# Redesigning a Minibinder for Photobacterium Esterase, One Replacement at a Time

The target is an esterase from Photobacterium; the sequence shown may be one domain of it.

Target sequence: MPLDPTQKNYDPARMIVHENMHIPQLGRKRHVRVYLPANYDRSSQQFPVMYMHDGQNVFEPELCIAGASWQVAEQLDELQAKGESKGFIVVAIDCSPLRGHLGRRDEYSPWTFAPPAVLANWEQAIEPQGGDGDAYCDFIVQTLKPYIDSHYRTLPERESTIIAGSSMGGFISLYAALRYQDTFSKAGVFSPAFWFAAKEMRTFIEQACIERPIEIYMDIGTHETSDPAIDGFPALYHELAVEFAGILNRKSCQLKCHFDVDNGGIHSESAWANRFLTMVEKFNLD

Starting binder sequence: MRNFDLSIEEFREFLSDLLEEAGEDIEDYTPEQIEKMRLIYKMSENFFKNKSDEEILDTLLAIVR

The structures and the binding changes described here all come from computer modelling; none has been measured in a laboratory.

## Serine in place of Arg38

Introduced into this binder, serine in place of Arg38 is predicted to be an improvement for binding. The mutant is compared with the starting design, which is the first incumbent.

Position 38 lies on the binder's second helix. The modelled arginine makes no lasting contact with the target, and neither does the serine that replaces it. The replacement removes a long, positively charged side chain and leaves a small, neutral, polar one, but the contacts do not show why that should help. The gain is best recorded as unexplained. The mutant becomes the incumbent, so Ser38 is carried forward.

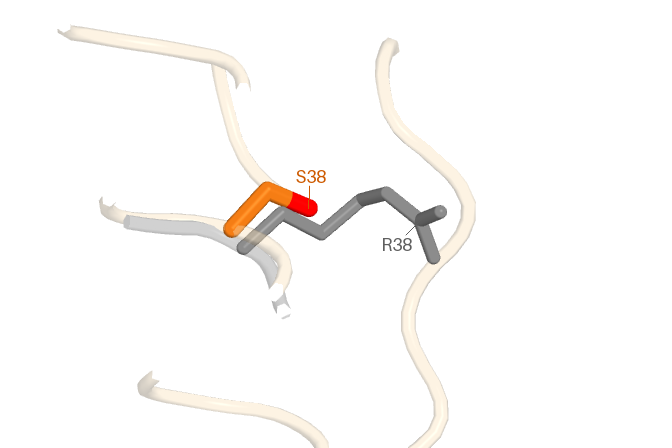
Close-up of serine in place of Arg38, with the old side chain in gray and the new one in orange; no target residue is near enough to be drawn in blue. The close-ups each come from a single predicted structure, whose polar contacts are dashed; only those that persist from model to model count as bonds in the text.

## Tryptophan in place of Ile40

Predicted binding after tryptophan in place of Ile40 is far weaker.

Ile40 sits on the second helix, where it rests against the target's Val242 and Phe259. Tryptophan keeps both of these greasy neighbours and adds a third, the target's Val261. The losses appear at other binder positions. Lys36 no longer hydrogen-bonds to the backbone of the target's Phe259, and Met43 loses both its backbone hydrogen bond to the target's His238 and its contact with Val261. A likely reason is size: tryptophan is much larger than isoleucine, and making room for it may disturb the residues around it. The incumbent keeps Ile40.

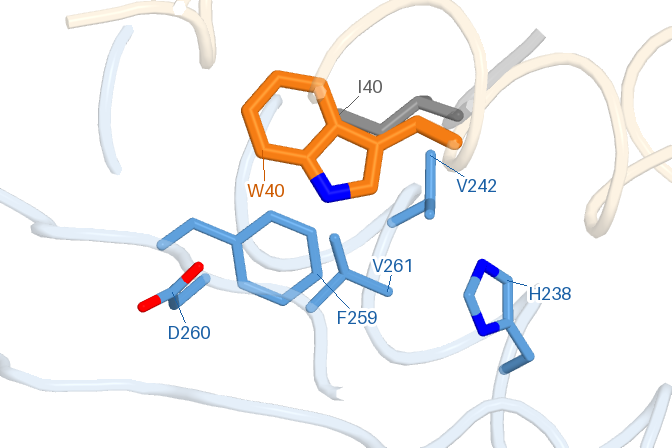
Close-up of tryptophan in place of Ile40, with the target's His238, Val242, Phe259, Asp260 and Val261.

## Leucine in place of Phe47

The binder is changed by leucine in place of Phe47. What follows for binding, by prediction, is enhancement.

Position 47 is also on the second helix. Phe47 lies against the target's Glu239, Val242 and Glu243, and its backbone hydrogen-bonds to Glu239. Leucine keeps that backbone bond and the contacts with Val242 and Glu243, but gives up the packing against Glu239. The mutant therefore does better with one contact fewer. Perhaps a compact greasy side chain suits this spot, beside a valine and two acidic residues, better than a bulky aromatic ring. The mutant becomes the incumbent, now carrying Ser38 and Leu47.

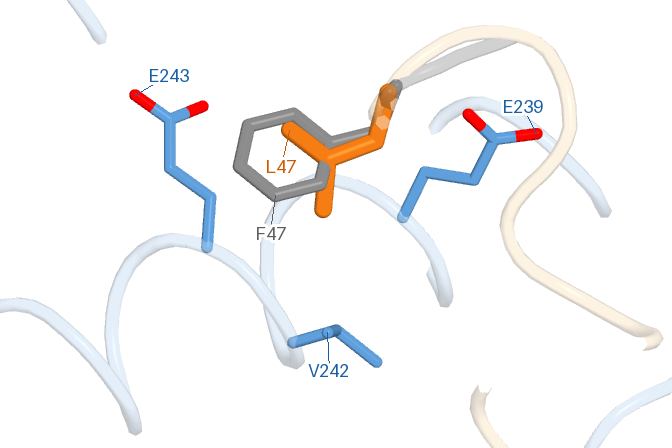
Close-up of leucine in place of Phe47, with the target's Glu239, Val242 and Glu243.

## Tyrosine in place of Met43

Here's the takeaway for tyrosine in place of Met43: binding is predicted to improve.

Met43, on the second helix, touches the target's Thr222, His238 and Val261, and its backbone hydrogen-bonds to His238. Tyrosine keeps the contacts with Thr222 and His238 and reaches a new neighbour, the target's His223. In exchange, it loses Val261 and the backbone bond.

The surroundings shift as well. The binder's Ser44 gains a hydrogen bond to His238, the backbone of Glu45 gains one to the target's Glu239, and Leu47 now packs against Glu239. Meanwhile Asn46 and the backbone of Leu47 each lose a hydrogen bond to Glu239, and Thr59 loses one to the target's Arg250. With gains and losses so mixed, the clearest inference is that an aromatic, partly polar side chain suits a pocket lined by two histidines. The mutant becomes the incumbent, with Ser38, Tyr43 and Leu47.

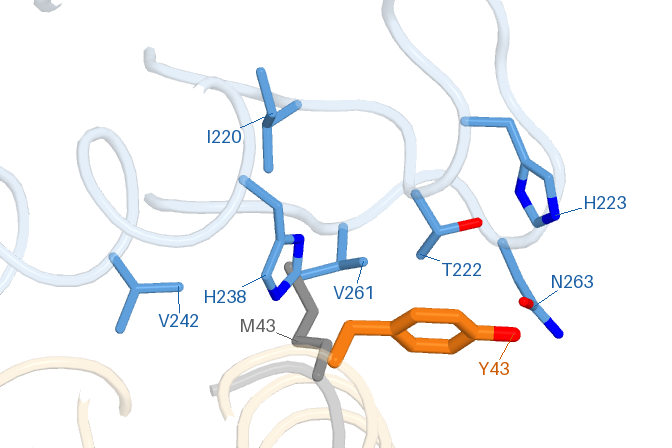
Close-up of tyrosine in place of Met43, with target residues including Thr222, His223, His238, Val242 and Val261.

## Arginine in place of Thr59

The binder is altered by arginine in place of Thr59. Its predicted grip on the target is thereby greatly loosened.

Thr59 belongs to the third helix and sits at the edge of the interface, only grazing the target's Val242 and Arg250. The new arginine grazes Arg250 alone. Elsewhere, Ile40 gains contact with the target's Val261 and Asn46 gains a hydrogen bond to Glu239, while Glu45 loses its backbone bond to Glu239 and Ala62 loses its packing against Arg250. Charge offers a plausible reason: the replacement sets one positive side chain near another. The incumbent keeps Thr59.

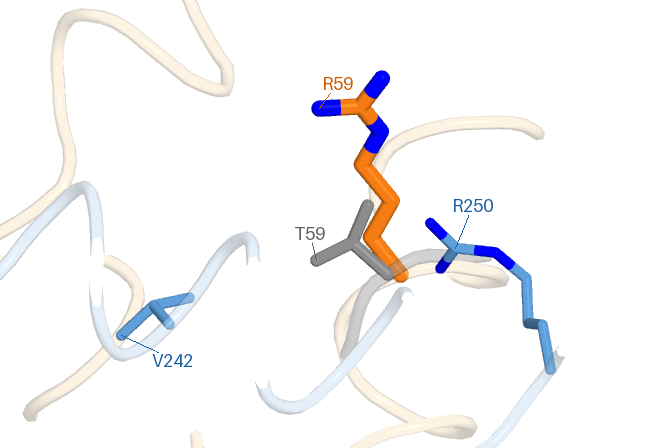
Close-up of arginine in place of Thr59, with the target's Val242 and Arg250.

## Glutamate in place of Leu39

Versus the incumbent, glutamate in place of Leu39 is predicted to bind far worse.

Leu39, on the second helix, packs against the target's Val261 and Asn263. Glutamate loses Val261 altogether and keeps only a marginal touch on Asn263. A new backbone hydrogen bond from the binder's Tyr43 to the target's His238 does not make up for this. The probable cause is polarity, since a charged side chain gains little from sitting beside a valine, where leucine is at home. The incumbent keeps Leu39.

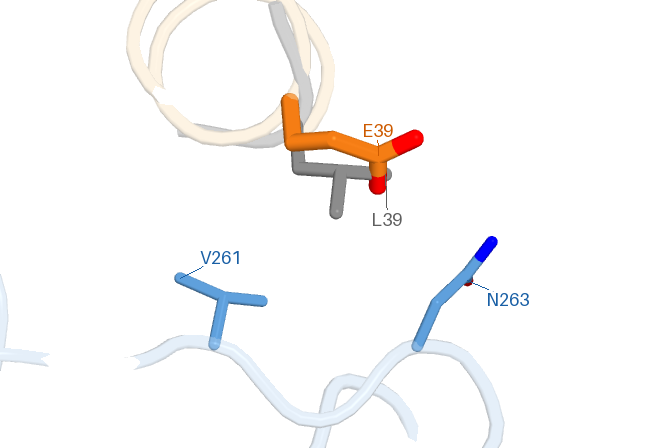
Close-up of glutamate in place of Leu39, with the target's Val261 and Asn263.

## Proline in place of Leu39

Introduced into this binder, proline in place of Leu39 is predicted to be a setback for binding.

The same leucine is replaced again, this time by a side chain that carries no charge. Proline still packs against the target's Val261 but no longer meets Asn263. It is smaller than leucine and generally fits poorly inside a helix, which may account for the loss. The predicted drop is less severe than with glutamate, the replacement that gave up Val261. The incumbent is unchanged.

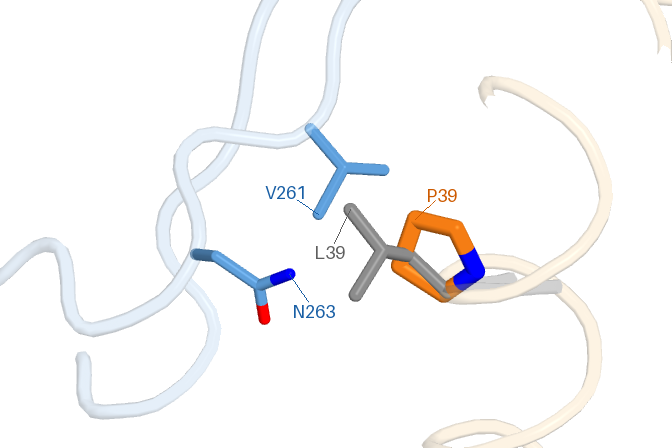
Close-up of proline in place of Leu39, with the target's Val261 and Asn263.

## Serine in place of Tyr43

Predicted binding after serine in place of Tyr43 is far weaker.

Tyr43 rests against the target's Thr222, His223 and His238. Serine reaches only His238, which it both touches and hydrogen-bonds. Nearby, the backbone of Leu47 gains a hydrogen bond to the target's Glu239 while that of Glu45 loses one. Serine is probably too small to fill the space the tyrosine ring occupied, and one new polar bond does not compensate. Tyr43 stays in the incumbent.

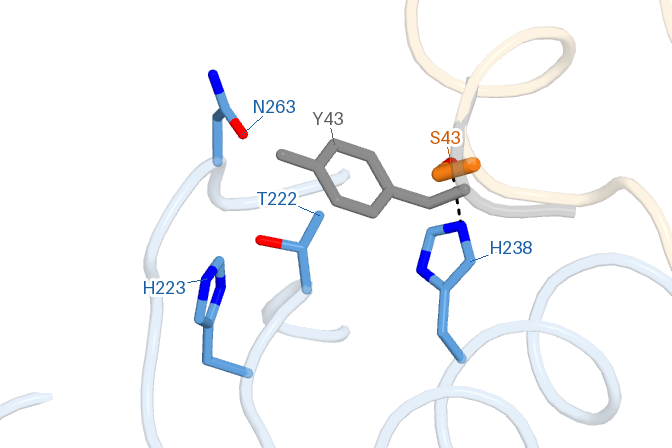
Close-up of serine in place of Tyr43, with the target's Thr222, His223, His238 and Asn263.

## Methionine in place of Ile40

The binder is changed by methionine in place of Ile40. What follows for binding, by prediction, is almost no net effect.

Methionine packs against the same two target residues as isoleucine, Val242 and Phe259. Two contacts appear elsewhere: Asn46 hydrogen-bonds to the target's Glu239, and Ile63 touches the target's Gly246. Neither brings a visible benefit. Both side chains are greasy and of moderate size, which probably explains why one can stand in for the other. The incumbent keeps Ile40.

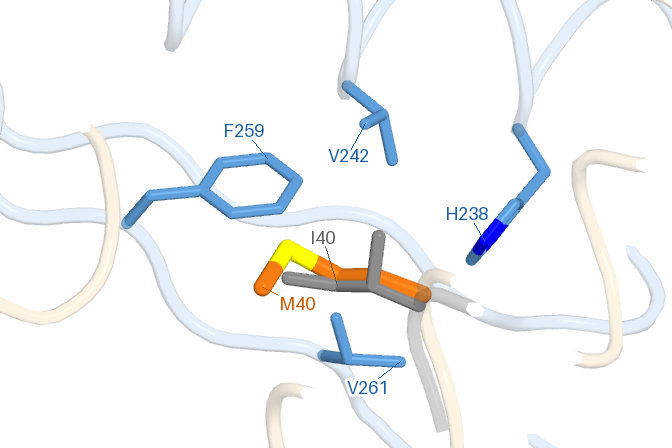
Close-up of methionine in place of Ile40, with the target's His238, Val242, Phe259 and Val261.

## Serine in place of Asp17

Here's the takeaway for serine in place of Asp17: binding is predicted to hold roughly steady.

Asp17 is on the binder's first helix and makes no lasting contact with the target. Serine makes none either. The replacement removes a negative charge, but apparently too far from the target to matter much. The incumbent keeps Asp17.

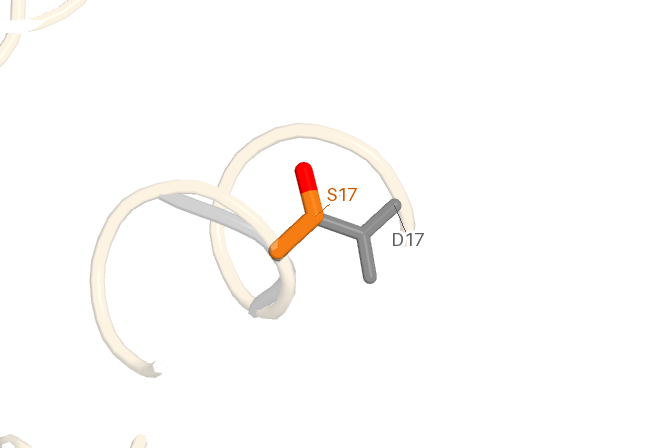
Close-up of serine in place of Asp17; no target residue is near enough to be drawn.

## Tryptophan in place of Leu47

The binder is altered by tryptophan in place of Leu47. Its predicted grip on the target is thereby loosened.

In the incumbent, Leu47 packs against the target's Glu239 and Val242. Tryptophan still lies against Glu239 but exchanges Val242 for Glu243, so a greasy partner gives way to an acidic one. Size is the likely difficulty, in keeping with the earlier gain when leucine took over from phenylalanine here. The incumbent keeps Leu47.

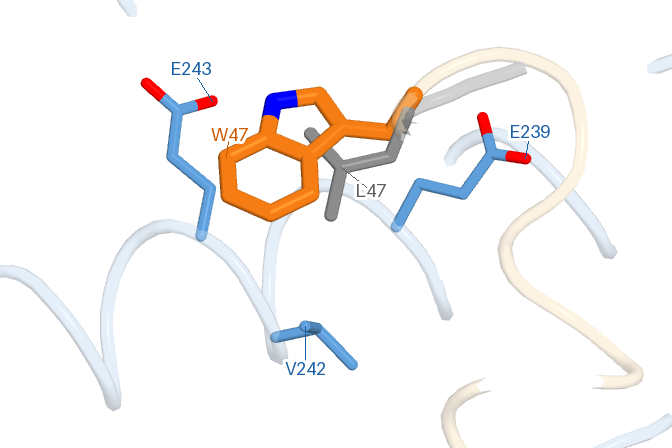
Close-up of tryptophan in place of Leu47, with the target's Glu239, Val242 and Glu243.

## Arginine in place of Tyr43

Versus the incumbent, arginine in place of Tyr43 is predicted to bind far worse.

Arginine is long enough to stay in contact with the target's Thr222 and His238, but it loses His223. The binder's Ser44 also loses its hydrogen bond to His238, while Ile40 gains contact with the target's Val261. Length alone therefore seems not to be enough; arginine lacks tyrosine's aromatic ring and brings a positive charge. Tyr43 remains.

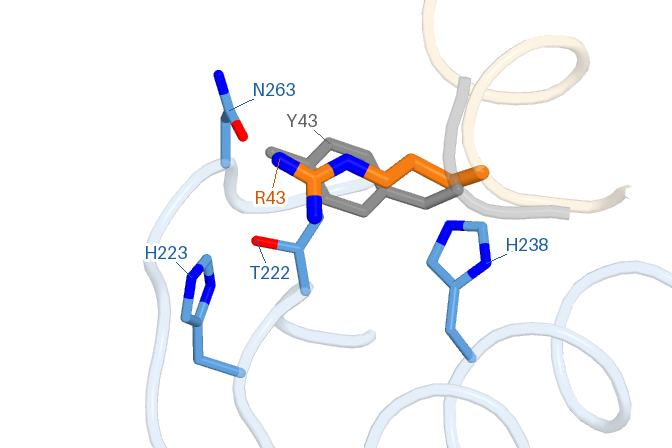
Close-up of arginine in place of Tyr43, with the target's Thr222, His223, His238 and Asn263.

## Leucine in place of Tyr43

Introduced into this binder, leucine in place of Tyr43 is predicted to be a severe setback for binding.

Leucine, like arginine, touches the target's Thr222 and His238 but not His223. Several contacts appear elsewhere: Ile40 meets the target's Val261, the backbone of Leu47 hydrogen-bonds to Glu239, and Thr59 hydrogen-bonds to Arg250. Ser44 and the backbone of Glu45 lose their bonds to His238 and Glu239. Greasiness without an aromatic ring appears insufficient here. The incumbent keeps Tyr43.

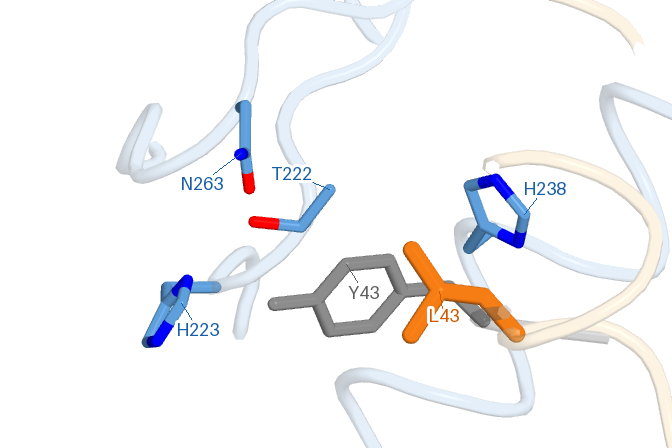
Close-up of leucine in place of Tyr43, with the target's Thr222, His223, His238 and Asn263.

## Asparagine in place of Leu47

Predicted binding after asparagine in place of Leu47 is weaker.

Asparagine bonds to the target's Glu239 through both its backbone and its side chain, the latter meeting Glu239's backbone, and it still packs against that residue. Asn46 gains a hydrogen bond to Glu239 too. What disappears is the contact with the target's Val242, along with Ser44's bond to His238 and Glu45's backbone bond to Glu239. A polar side chain is probably a poor substitute for leucine beside a valine, even with extra hydrogen bonds. The incumbent keeps Leu47.

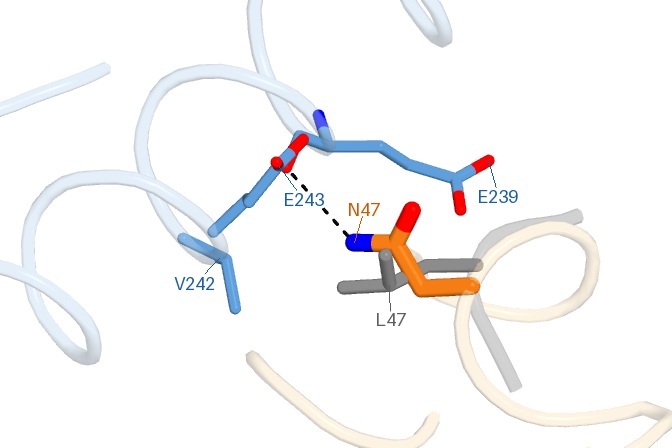
Close-up of asparagine in place of Leu47, with the target's Glu239, Val242 and Glu243.

## The finished design

The overall best is the mutant carrying Ser38, Tyr43 and Leu47. It is predicted to bind far better than the starting design, and each of its three replacements improved the prediction when it was introduced.

Final binder sequence: MRNFDLSIEEFREFLSDLLEEAGEDIEDYTPEQIEKMSLIYKYSENLFKNKSDEEILDTLLAIVR

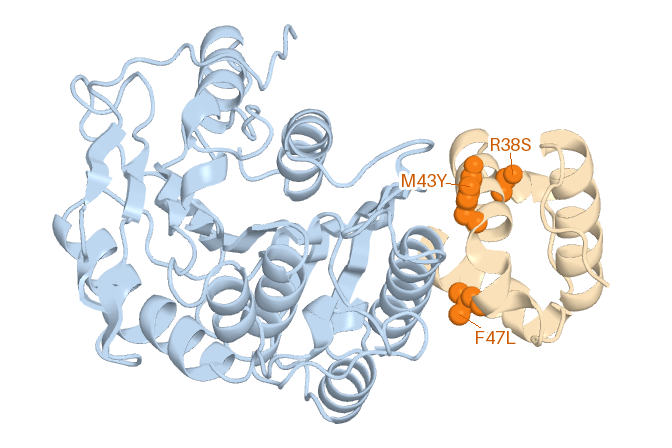
The whole final complex, with the target in pale blue, the binder in pale orange, and the side chains that differ from the start shown as orange spheres.

## What this target wants from a binder

The predictions favor a binder whose second helix carries most of the interface. Position 43 is the most demanding: tyrosine, set against the target's Thr222, His223 and His238, outperforms methionine, serine, arginine and leucine. An aromatic side chain seems to be wanted, though no other aromatic was tried.

Position 47 favors a mid-sized greasy residue near Val242; phenylalanine, tryptophan and asparagine all fare worse than leucine. Position 40 accepts isoleucine or methionine against Val242 and Phe259, but not bulky tryptophan. Position 39 favors leucine beside Val261 and Asn263, and both a charge and a proline should be avoided there.

Other contacts were never tested by replacement. Lys36 pairs with the target's Asp260, Ile63 packs among Val242, Ala245 and Phe259, and the backbones of Ala62 and Arg65 hydrogen-bond to Asn249 and Lys256. Keeping them is sensible, but their worth is unproven even by prediction.

At the edge, the predictions speak against a positive charge at position 59, near the target's Arg250. Away from the contacts, position 17 tolerates change, while the benefit of serine at position 38 remains unexplained. Finally, extra hydrogen bonds to Glu239 do not rescue a mutant that has lost a well-fitted side chain, so counting bonds is no substitute for matching shape and polarity.